Side-chain changes in a minibinder for an archaeal ribosomal-protein-alanine N-acetyltransferase

The starting design was a 63-residue helical minibinder, set against the ribosomal-protein-alanine N-acetyltransferase of a Hadesarchaea archaeon. All structures and outcomes described here were computed, and none came from a measurement of binding.

Target sequence: MVVVKEIKVINLKEEDLQEVMELGYKCFPDPYPLSLLEHLYKSDPQGFFGVKMDGKLVGYLICTMRWGGIGHILSIAVDPEYRRRGVGRALIQRALERLRKEGATAVRLEARKSNLGARAFYSVLGFKEERELPHYYEDGETAVLMWYTYPT

Starting binder: MSLYNQLKIIVKSVIKRFKEAGRGDAPMNTLVKEAGRVARKQGIEDTRDARVMVRVLLKELRD

The binder's third helix made most of the contacts, running from the target's P29–P33 loop past L36 to the strands bearing R66, W67 and H72. Binder residues P27, M28 and N29 lay against a second target loop around H135 and Y136, while Y4, on the first helix, rested on target L36 and H39. Each step made one mutation in the running best.

1. K59R was predicted to hold the target more tightly and became the running best. The lysine, on the third helix, had rested against target H72 and Y136. Arginine kept the H72 contact, reached L74 and formed a salt bridge with E110. It also hydrogen-bonded to target Y32, Y136 and the L74 backbone, and made a backbone hydrogen bond with R66. Its broad guanidinium group, able to donate in several directions, probably suited this cluster of acceptors.

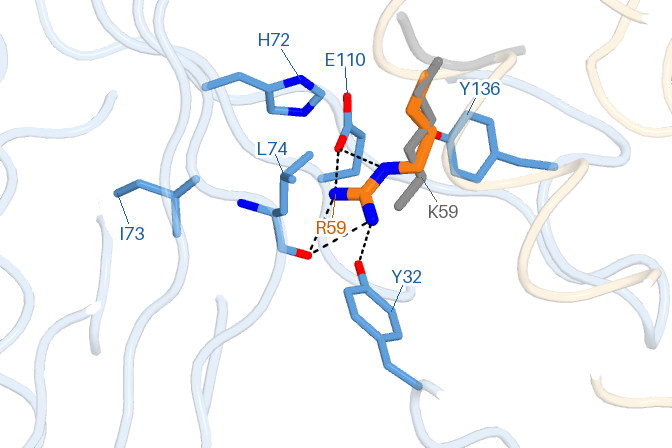
K59R among target Y32, H72, I73, L74, E110 and Y136, with the old side chain gray, the new one orange and target residues blue. Dashes in these pictures mark polar contacts in a single prediction; the discussion ignores those that don't recur across predictions.

2. Carrying L3Y, the design was probably a weaker binder than the running best. Neither leucine nor tyrosine at this first-helix position touched the target consistently, so the contacts did not explain the decline.

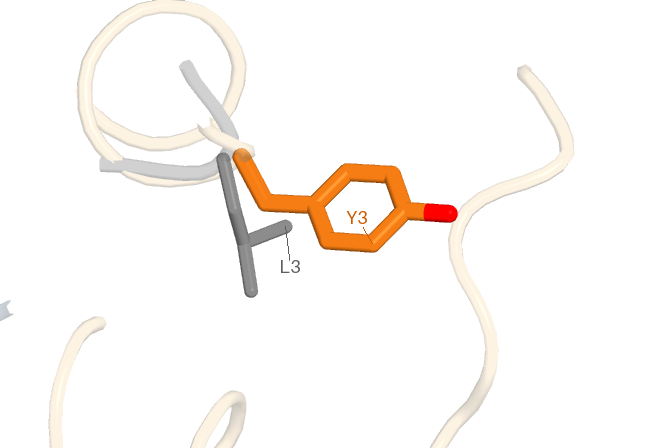
L3Y, with no target residue near enough to be drawn.

3. Y4H brought a large loss in predicted binding. Tyrosine had spanned target L36 and H39, whereas histidine reached only H39. Binder M53 and V56 also lost their contacts with target L36 and L40, respectively. The smaller, more polar ring apparently covered this largely hydrophobic helix face less well.

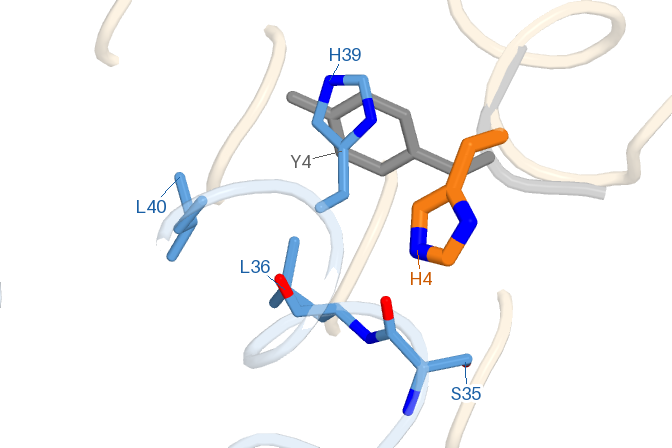
Y4H beside target S35, L36, H39 and L40.

4. The computed effect of N29S was unfavorable. Serine, on the second helix, preserved the packing and hydrogen bonds with target H135 but lost the bond to the Y137 backbone. Asparagine's longer amide side chain seemed better able to bridge both points on the loop.

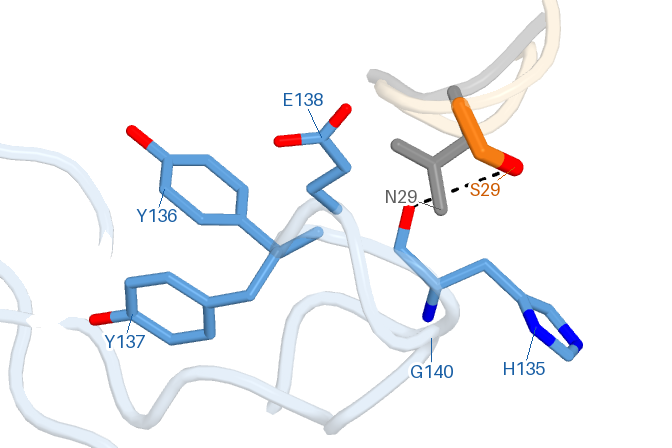
N29S near target H135, Y136, Y137, E138 and G140.

5. With N5Y, the target was expected to be held far more weakly. Asparagine on the first helix had only grazed target H39, and tyrosine settled against it. However, binder V56 lost target L40 and binder E60 lost target L74, suggesting that the bulky ring disturbed the seating of the third helix.

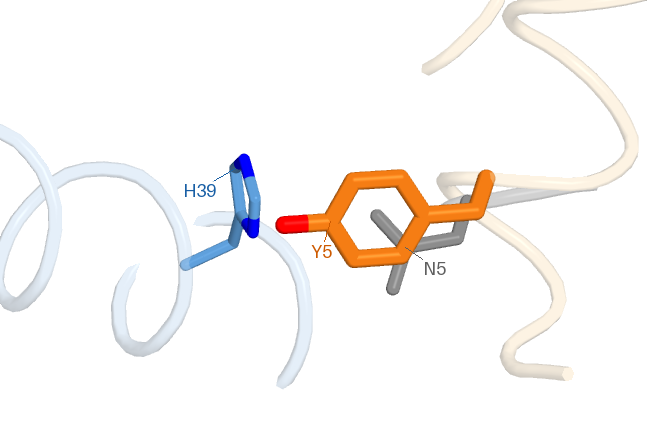
N5Y next to target H39.

6. The M53N variant was probably a weaker binder than the running best. Methionine on the third helix had lain against target L36, but asparagine merely brushed L36 and P33, and several contacts farther along the helix disappeared. A short polar side chain was presumably a poor partner for these nonpolar residues.

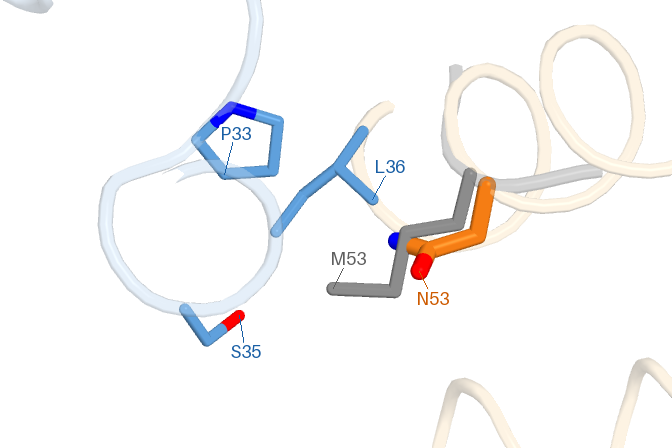
M53N with target P33, S35 and L36.

7. For R55H, the modelled consequence was a loss of binding strength. Arginine on the third helix had hydrogen-bonded to the backbone of target Y136 and lain along Y137 and E138. Histidine retained the bond but packed only against Y136, and binder N29 lost a hydrogen bond to the target H135 backbone. Arginine's length and positive charge may both have mattered beside the acidic E138.

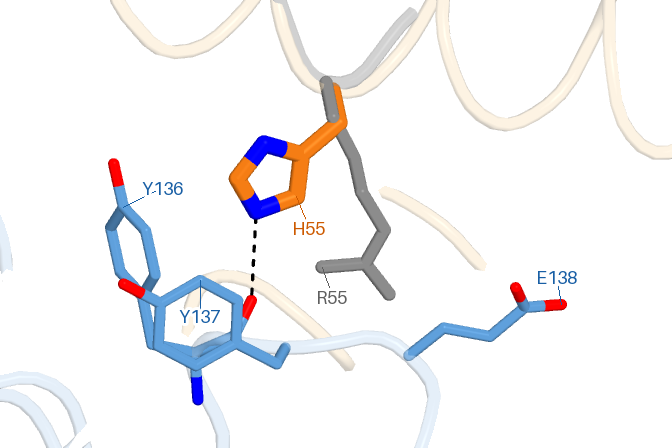
R55H beside target Y136, Y137 and E138.

8. The predicted effect of V52Y was strongly unfavorable. Valine on the third helix had nestled among target D30, Y32 and P33. With tyrosine, the complex could not be modelled reliably, so no new contacts could be assigned. The ring was plausibly too large for the space.

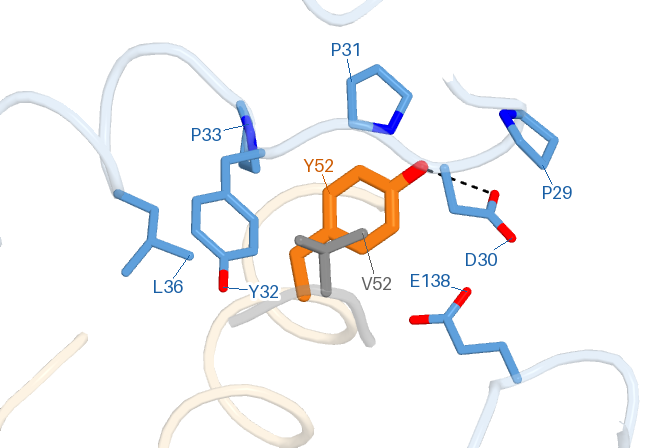
V52Y and target P29, D30, P31, Y32, P33, L36 and E138.

9. Were M28Q adopted, the prediction was a looser hold on the target. Both side chains reached from the second helix to target Y136, but with glutamine, binder R59 no longer hydrogen-bonded to that tyrosine. Methionine may have offered the aromatic ring a better nonpolar support.

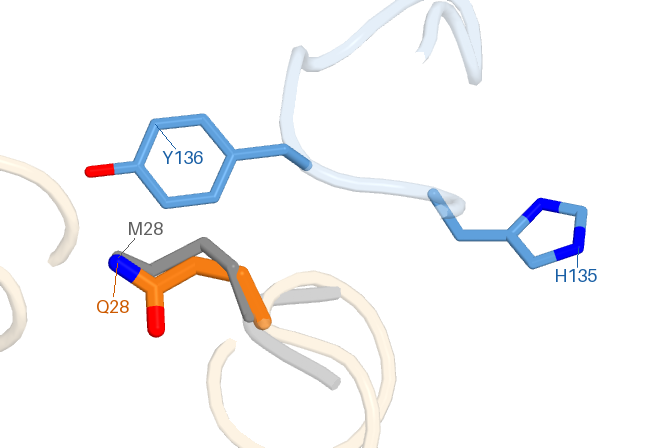
M28Q against target H135 and Y136.

10. Carrying P27Y, the design was probably a stronger binder, and it became the running best. Proline, in the loop before the second helix, had made only glancing contact with target P134 and H135. Tyrosine packed against both, and its broad ring likely supplied surface that proline could not. Contacts along the third helix also shifted, with both gains and losses.

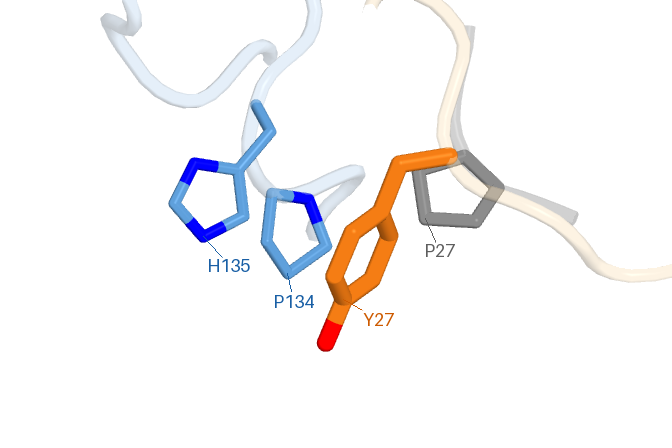
P27Y beside target P134 and H135.

11. R48K made little difference to predicted binding and was not retained. In the running best, this third-helix arginine scarcely reached target P29, whereas lysine hydrogen-bonded to its backbone. Either long, basic side chain appeared adequate here.

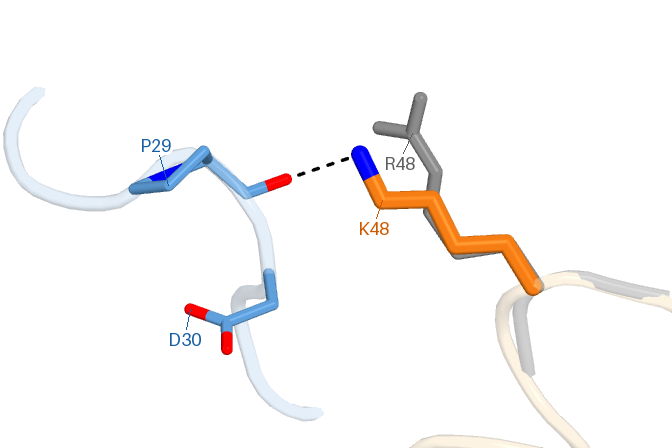
R48K near target P29 and D30.

12. The computed effect of E60F was roughly neutral, leaving the running best unchanged. Glutamate, near the end of the third helix, had packed against target R66 and made a backbone hydrogen bond with W67. Phenylalanine kept the R66 contact and reached L40 but lost the W67 bond. The added hydrophobic contact may simply have offset what was given up.

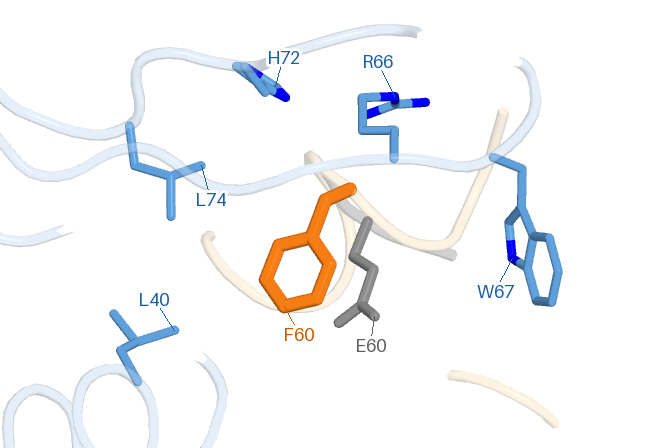
E60F among target L40, R66, W67, H72 and L74.

13. With R55M, a weaker hold on the target was expected. Methionine rested on target Y136 but lacked arginine's hydrogen bond to that backbone and its contact with E138. Binder N29 also lost hydrogen bonds to the backbones of target H135 and Y137. A long side chain without a charged donor was apparently insufficient.

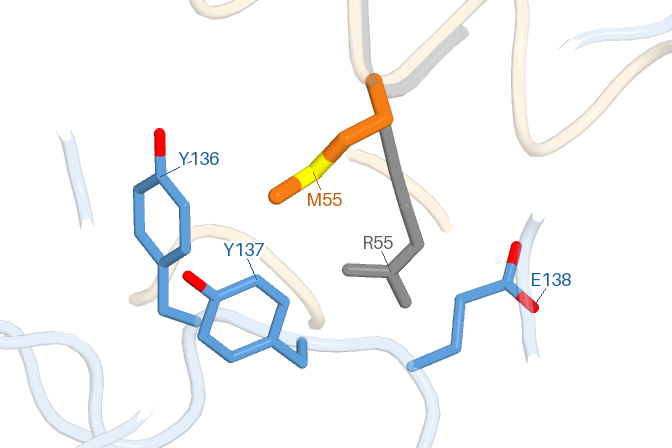
R55M with target Y136, Y137 and E138.

14. The R55Q variant was probably a weaker binder than the running best. Glutamine only skimmed target D30 and E138, the bond to the Y136 backbone vanished, and binder N29 lost the same bonds as in step 13. A neutral amide did not seem to replace arginine's reach and charge.

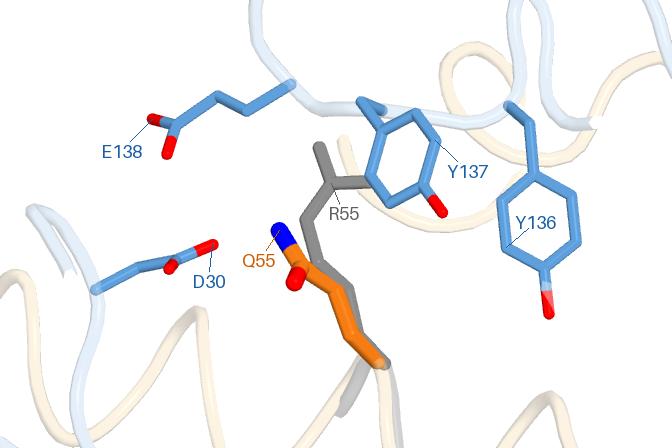
R55Q near target D30, Y136, Y137 and E138.

15. R55G led to a large loss in modelled binding. Glycine made no lasting contact with the target, and may also have destabilized the third helix. Every replacement tried here had cost binder N29 at least one hydrogen bond, suggesting that the arginine helped to keep the target's H135–E138 segment seated against the binder.

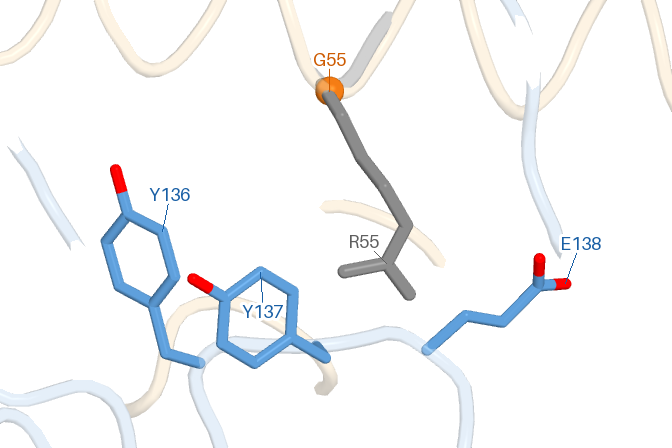
R55G opposite target Y136, Y137 and E138.

16. The predicted effect of E60M was favorable, and it became the running best. Methionine gave up glutamate's packing against target R66 and its bond with W67, but lay against both L40 and L74 and made a backbone hydrogen bond with R66. Binder R59 and R62 also regained backbone bonds with target R66. Since phenylalanine had reached L40 without L74, flexibility probably mattered alongside hydrophobicity.

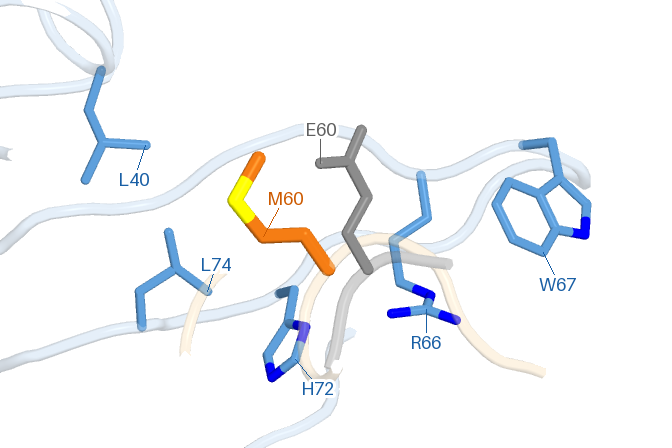
E60M among target L40, R66, W67, H72 and L74.

The best design overall combined K59R, P27Y and E60M. It was predicted to bind far better than the starting design, and its interface was modelled with confidence.

Final binder: MSLYNQLKIIVKSVIKRFKEAGRGDAYMNTLVKEAGRVARKQGIEDTRDARVMVRVLLRMLRD

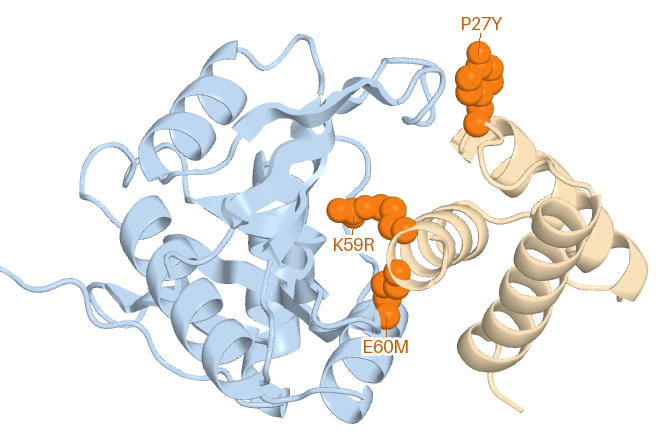
The final complex, with the target pale blue, the binder pale orange and the side chains that differ from the start as orange spheres.

For this target, the predictions favored two arginines on the binder's third helix: R59 to engage target E110, Y32 and the L74 backbone, and R55 to meet target E138 and the Y136 backbone. The same target loop was best served by binder N29 for backbone hydrogen bonds, with M28 and Y27 covering its rings. Hydrophobic contact came from compact binder V52 at target Y32 and P33, binder Y4 and M53 at target L36, and flexible binder M60 at target L40 and L74. Binder position 48 accepted either arginine or lysine. The predictions argued against tyrosine at binder positions 3, 5 and 52, against the smaller or more polar replacements tried at 4, 28, 29 and 53, and against giving up the arginine at 55.